Q: What is the target, and where is the site?

A: It is a 5'-3' exonuclease from Akkermansia, possibly just one domain. The site is a largely hydrophobic patch of helices bordered by loops. All structures and binding outcomes here are computed predictions, not laboratory measurements.

Q: The target sequence is: MTESTPKRLFILDGMALAYRAHFAFFSNPIRNSKGVNTSAVYGFANTLLSILEQEHPTHIAACFDTSAPTARHKLYPEYKANRESMPEELSVQIPIIFSLLEAMNIPILRYEGYEADDTIGTLARIADDTKEFHTYMVSQDKDLGQLISPSCYLWRPGKRGNDHEVIDLEKLKEQWGIERRTR

The starting design, a 67-residue minibinder, is: MSKVFKKKVEEISDLIEDEEDKKELYELVDKLLDIFPPNDDDDDDTKRLEKLILRTVIVKRQWKKRR

This is the structural model for those sequences.
């Protein structure tokens, strides 16, 4: 075992990836033989398999919400009833995504009262504290950019196929510098 | 489930020497068929799902070997 070869942890933002897959097929859903919409499961699987094929992670985990909303409950109770609900056709696919992850022996991390980004940030912090990992947060959510560090990156799936973008700290600073210059 | 799909699963199985690994292959295929049940028809959605199942099996074996 070489000490100069860090471990590669991939943390899947499960909710974000499920939403991405659901809406990517919105106009032409993929249905199974029972007529059930499986577009989110299909797209999630494609992203997962691409990572396993191309990135060769040493460690992988998937983080999901427990659907416990936080600040919005305090402001608008009706908002919870009308706005925070996951689309029903996506909601029924979440347990199916869990079945896929279990079949692949990939751990699912969910904690009551915590959102997925809190769980992602905690796991990334633990990995960073060991000084043994390069960590890749798999998500389109730019708000995860706040967690980017010298050893923690944002891995953004590409549109349709095998393209992806890795945003490291240097790339994040470069983008921020460009925005300042053009003001 | 198409005959082409069944034949491809058997081809993967024939490359496996360890009987426990063969058992794990068929267990995975069964779980994936529950997730993505194919039609008897040879339509585009069935082809996509069968292709995904085969890819998943191959990728899991490769990832298991490299760990």
């Amino acid at each position: 075992m070489t000490e100069s070869t860090p471990k590669r942890l991939f943390i899947l933002d499960g909710m974000a990836l499920a939403y991405r897959a659901h809406f990517a097929f919105f106009s032409n859903p993929i249905r199974n033989s029972k007529g059930v919409n499986t577009s989110a499961v299909y797209g999630f699987a494609n992203t997962l398999l691409s990572i396993l094929e191309q990135e060769h992670p040493t460690h992988i985990a998937a983080c999901f919400d427990t659907s416990a909303p936080t600040a919005r409950h305090k402001l608008y109770p009706e908002y919870k009833a009308n706005r925070e609900s996951m689309p029903e056709e996506l909601s029924v696919q979440i347990p199916i995504i869990f079945s896929l992850l279990e079949a692949m022996n990939i751990p699912i991390l969910r904690y009551e009262g915590y959102e997925a980004d809190d769980t992602i940030g905690t796991l990334a912090r633990i990995a960073d504290d060991t000084k043994e990992f390069h960590t890749y947060m798999v998500s389109q959510d730019k708000d995860l950019g706040q967690l980017i560090s010298p050893s923690c990156y944002l891995w953004r799936p590409g549109k349709r196929g095998n393209d992806h973008e890795v945003i490291d700290l240097e790339k994040l600073k470069e983008q921020w510098g460009i925005e300042r210059r053009t003001r | 489930m198409s005959k082409v799909f069944k034949k491809k699963v058997e081809e993967i199985s024939d490359l496996i020497e360890d009987e426990e690994d063969k058992k794990e292959l068929y267990e995975l295929v069964d779980k994936l068929l529950d997730i993505f049940p194919p039609n008897d028809d040879d339509d585009d959605d069935t082809k996509r799902l069968e292709k995904l199942i085969l890819r998943t099996v191959i990728v899991k074996r490769q990832w298991k070997k490299r760990r």

How do they meet?

A: Mainly through the binder's second and third helices and the loop between them. Each step mutates the template, the best design so far, and is compared with it.

Q: What happens with F5->A and T56->L?

A: The design ranks lower, and both are dropped. In the third helix, L56 keeps threonine's contacts with target L49 and M104 and adds L100, but binder R55 loses hydrogen bonds to target N46 and S50. Position 5, in the first helix, makes no lasting target contact, so shrinking it may disturb the binder's own fold.

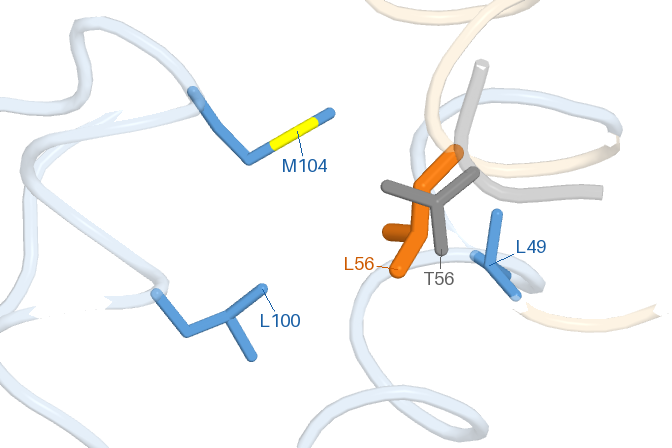
T56->L beside target L49, L100 and M104, with the old side chain gray, the new one orange and target residues blue. Dashes in these pictures mark polar contacts in a single prediction; the text counts only contacts that most of the models share.

Q: And T56->L with R67->Q?

A: Predicted affinity rises, making this the template. Leucine plausibly suits the greasy target L49 and M104 better than polar threonine, while the terminal residue gives up only a faint touch on target T58. R55 loses the same hydrogen bonds as before, so that loss alone cannot explain the previous result.

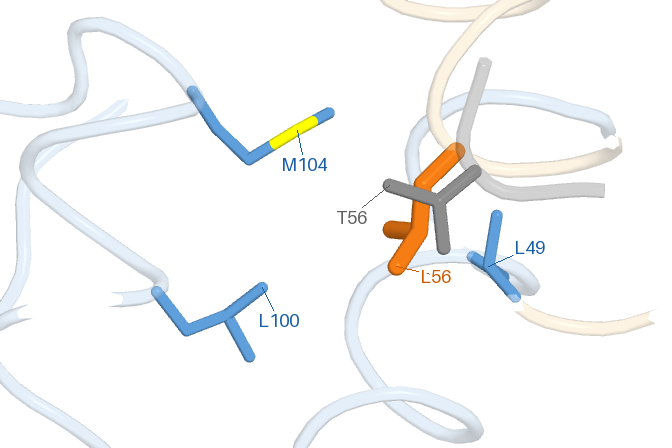
T56->L with target L49, L100 and M104.

Q: What about R48->V and R66->N, both in the third helix?

A: The prediction is about level, so the template stays. Valine rests against target Y42 as arginine does, and N66 loses the hydrogen bond to target H56. Neither arginine seems essential here.

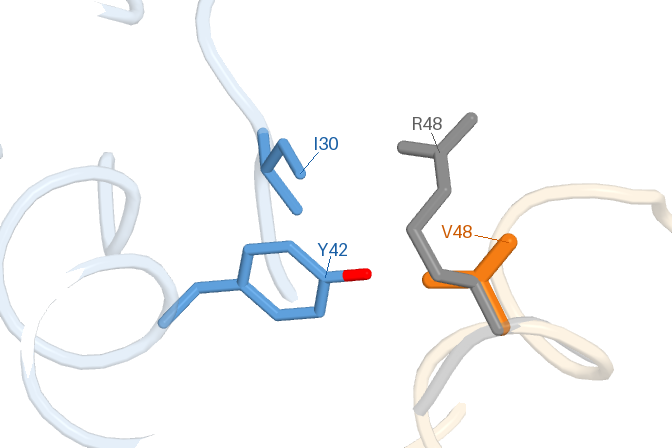
R48->V near target I30 and Y42.

Q: How do F36->K and R66->M fare?

A: This is expected to be a much weaker binder. The second helix's F36 lies against target V41 and A45, whereas lysine finds no stable partner and the binder shifts. M66 loses target H56, but that was tolerated in the previous step, so replacing the hydrophobic ring with a charge is the likelier cause.

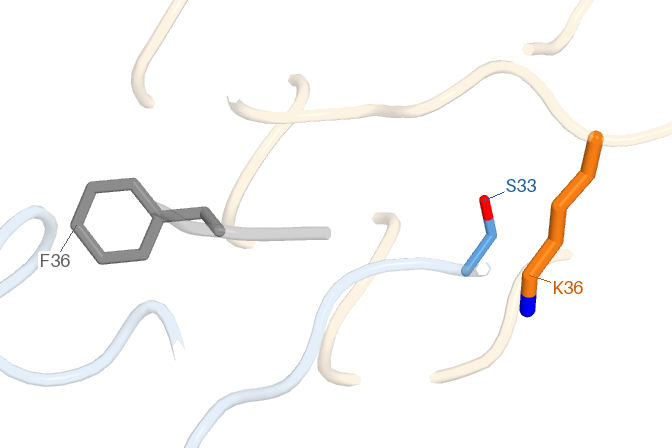
F36->K near target S33, with the old binder laid onto the new pose.

Q: Next, P38->Q and L56->S?

A: They come out behind in the prediction. Small, polar serine keeps target L49 but no longer reaches M104, probably leaving the patch underfilled. In the loop, Q38 loses proline's light touch on target S33.

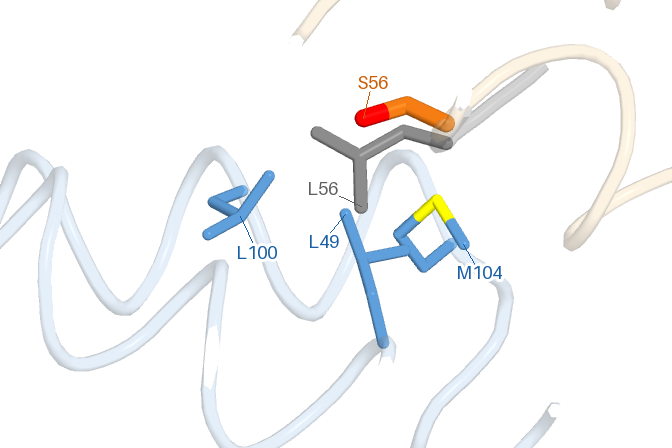
L56->S with target L49, L100 and M104.

Q: What do L32->R and L56->A do?

A: Predicted affinity falls sharply, and the binder cannot be placed with confidence. In the template, the second helix's L32 grazes target L100. A charge there, or alanine's short reach toward target L49 and M104, could be responsible.

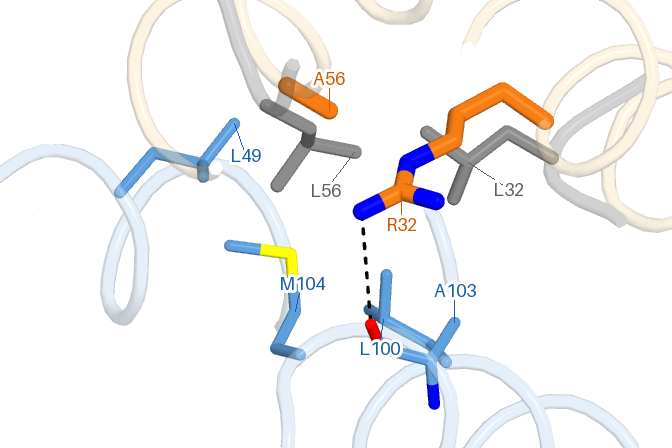
L56->A and L32->R with target L49, L100, A103 and M104.

Q: And P37->Y with W63->N?

A: That pair is inferior by the score. In the loop, Y37 keeps target N32 and adds K34 and a backbone hydrogen bond to S33. However, the third helix's W63 spreads across target P57, T58, H59 and I60, while asparagine only brushes target L52. Losing the broad ring probably outweighs the loop's gains.

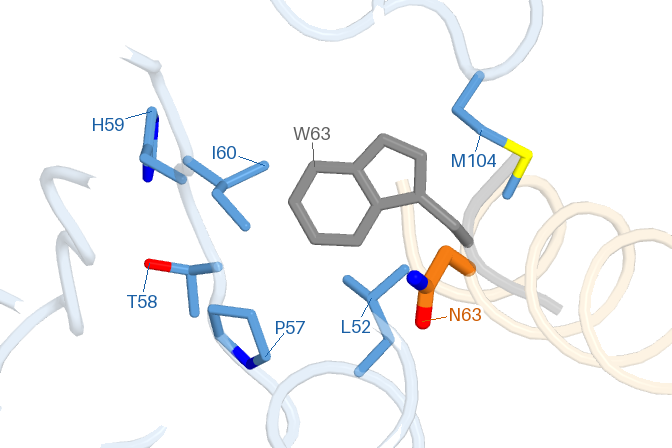
W63->N with target L52, P57, T58, H59, I60 and M104.

Q: How about L32->I and K60->E?

A: The design ranks far lower. I32 loses the slight contact with target L100. In the third helix, E60 stays against target M104 but trades lysine's hydrogen bond to the A103 backbone for one to N105. Lysine can donate to a backbone carbonyl and glutamate cannot, which may matter, though neither mutation is isolated.

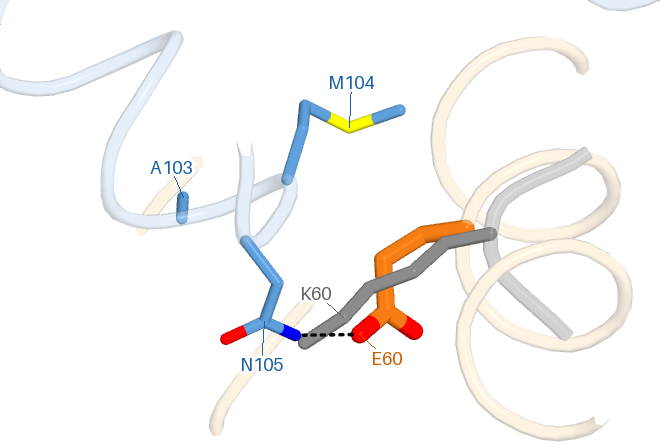
K60->E with target A103, M104 and N105.

Q: What comes of L32->F and I35->K?

A: A much weaker binder is expected, with no reliable placement on the target. The template's I35, in the second helix, sits against target I96, S99 and L100, a mostly nonpolar spot ill suited to a charge. Phenylalanine may also crowd position 32.

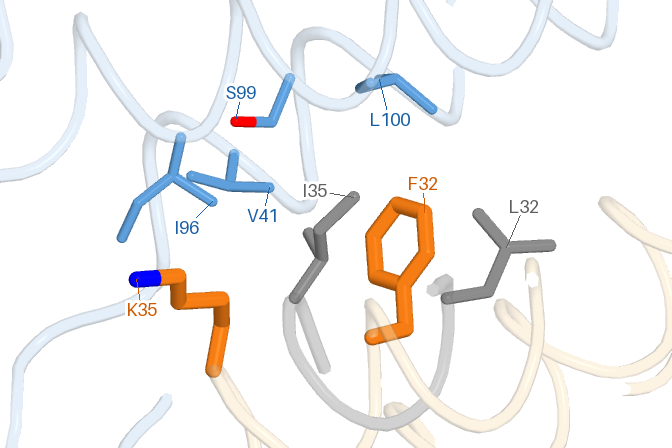
I35->K and L32->F with target V41, I96, S99 and L100.

Q: And N39->L with L56->I?

A: They come out far behind in the prediction. In the loop, L39 still touches target S33 but cannot make asparagine's hydrogen bond to its backbone. I56 keeps target L49 and M104, though binder L52 slips off target L49. Either the lost bond or isoleucine's branching near the helix backbone could be costly.

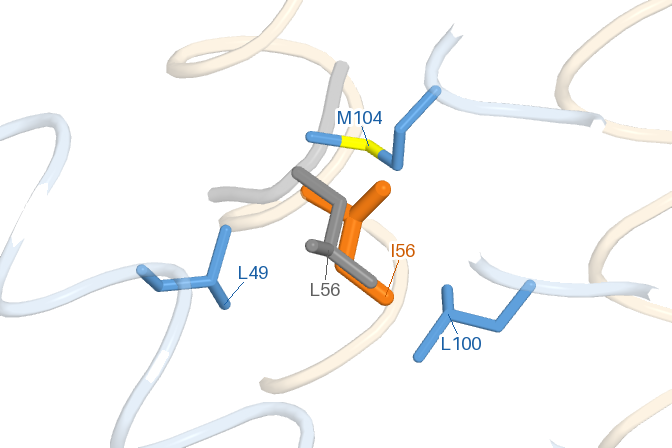
L56->I with target L49, L100 and M104.

Q: What about F36->K with N39->W?

A: Predicted affinity falls steeply. Neither new residue holds on to the target, so the contacts with target V41, A45 and S33 at these positions vanish. As in the earlier step with K36, the binder shifts and its I35 leaves target S99 and L100, suggesting that F36 anchors this helix.

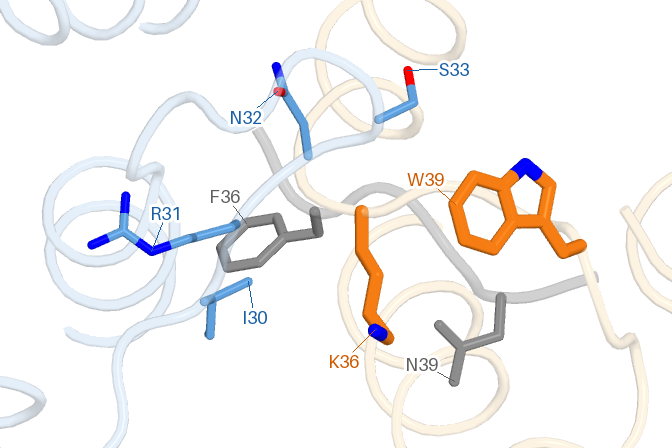
F36->K and N39->W near target I30, R31, N32 and S33, with the old binder laid onto the new pose.

Q: How do D45->N and L56->P turn out?

A: They are far inferior by the score, and the model finds no convincing arrangement. Binder D45 has no persistent target contact to lose. Proline is the likelier cause, since it removes leucine from target L49 and M104 and tends to break helices.

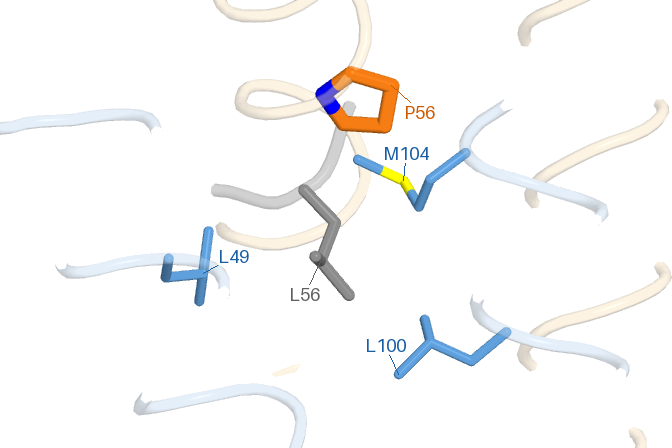
L56->P with target L49, L100 and M104, the variant laid onto the earlier design's pose.

Q: What happens with P38->V and D43->S, both in the loop?

A: The design ranks higher and becomes the template. Valine skims target S33 as proline does, and position 43 stays clear of the target. Farther away, binder R66 gains a hydrogen bond to target H56. The local contacts do not explain the improvement.

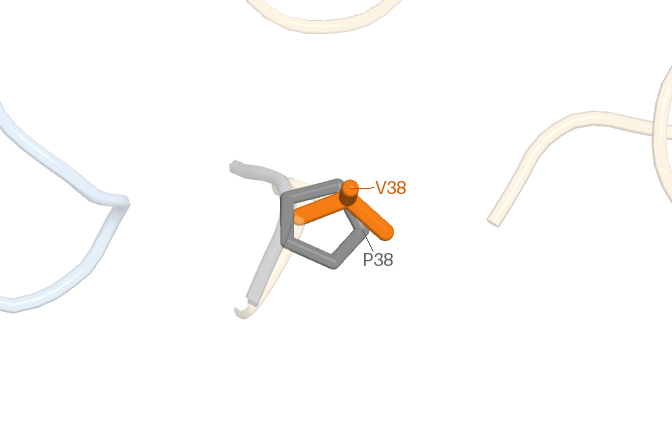
P38->V, with no target residue close enough to draw.

Q: Next, I35->M and L52->D?

A: This is expected to be a far weaker binder. Methionine keeps target I96, S99 and L100. In the third helix, binder L52 covers target Y42, A45 and L49, whereas aspartate keeps only Y42, with a hydrogen bond. That probably fails to repay putting a charge on a hydrophobic surface.

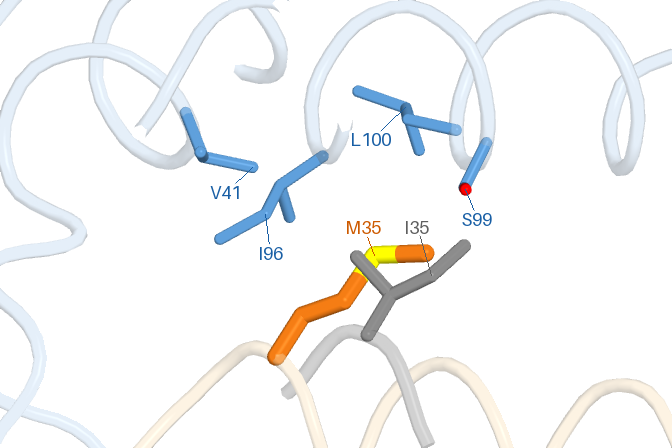
I35->M with target V41, I96, S99 and L100.

Q: And I35->F with N39->Y?

A: They rank much lower. F35 retains target I96, S99 and L100, and Y39 adds hydrogen bonds to the backbone of target R31 and N32, while binder R66 loses its bond to target H56. The contacts hardly explain so large a drop, though the bulkier rings may strain the fit.

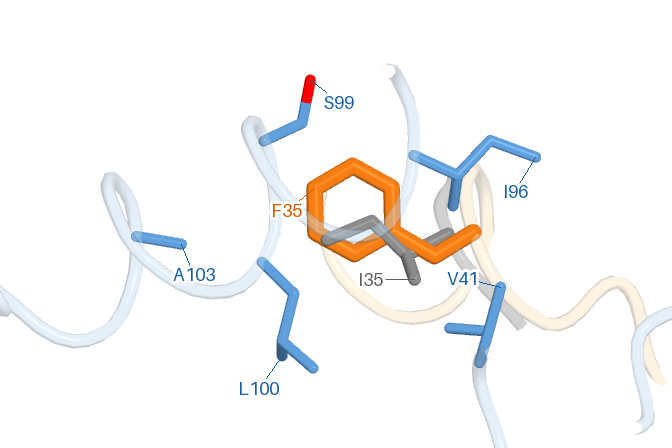
I35->F with target V41, I96, S99, L100 and A103.

Q: What do P37->M and D45->A do?

A: They come out ahead in the prediction and enter the template. Proline only leans on target N32, whereas methionine makes a backbone hydrogen bond to it and reaches V36 and T38. At position 45 in the third helix, alanine settles against target N32 and S33, where aspartate has no lasting contact. Freeing a backbone NH and removing a charge may both help the target's loop nestle in.

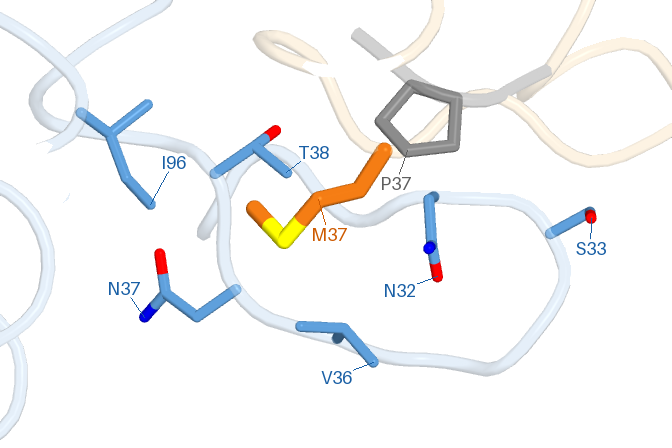
P37->M with target N32, S33, V36, N37, T38 and I96.

Q: How do F36->Y and R66->K fare?

A: Predicted affinity falls a long way, and the template stays. Tyrosine hydrogen-bonds to the backbone of target V41 and touches Y42, but loses target A45 and L100, while binder M37 loses its newly gained contacts. K66 retains only a faint touch on target H56. The added hydroxyl may unseat the ring from its nonpolar spot.

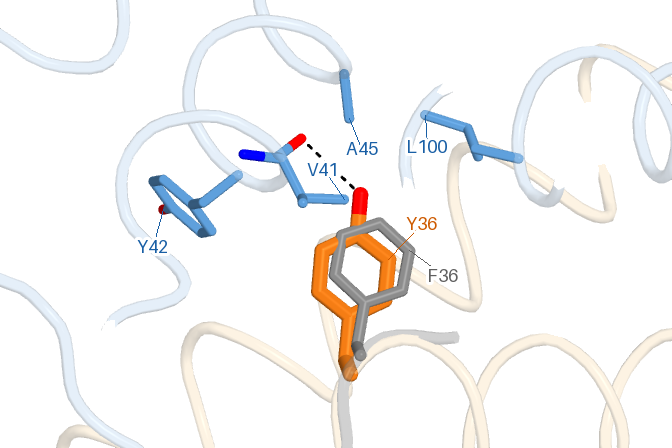
F36->Y with target V41, Y42, A45 and L100.

Q: Which design is best overall?

A: The one carrying P37->M, P38->V, D43->S, D45->A, T56->L and R67->Q. It ranks far higher than the start, with a confidently predicted interface.

Its sequence is: MSKVFKKKVEEISDLIEDEEDKKELYELVDKLLDIFMVNDDDSDATKRLEKLILRLVIVKRQWKKRQ

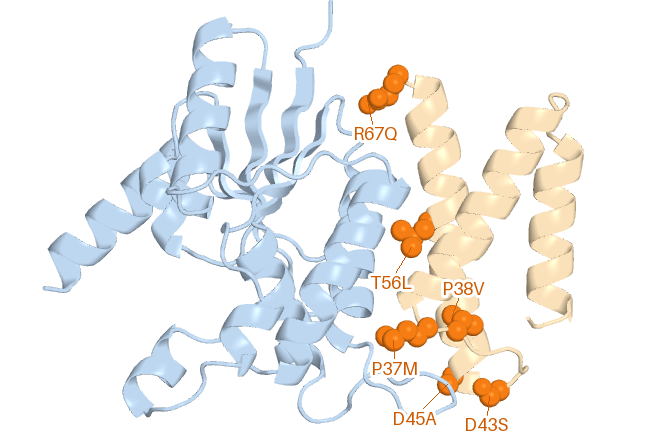
The final complex, with the target pale blue, the binder pale orange and side chains that differ from the start as orange spheres.

Q: What does this target want from a binder?

A: The predictions favor a hydrophobic center: binder I35 against target S99 and L100, F36 against V41, A45 and L100, and leucines at 52 and 56 covering target Y42, A45, L49 and M104. At one edge, they favor the broad ring of binder W63 by target L52 and I60, with K60 donating a hydrogen bond to the A103 backbone. At the other, they favor binder M37, a polar N39 and a small A45 against the target loop around N32 and S33. Binder positions 48 and 66 appear more tolerant.

Because mutations come in pairs, individual preferences remain inferences. Still, the predictions argue against charges at binder positions 32, 35, 36 and 52, small residues or proline at 56, and extra hydrogen bonds bought at the cost of hydrophobic packing.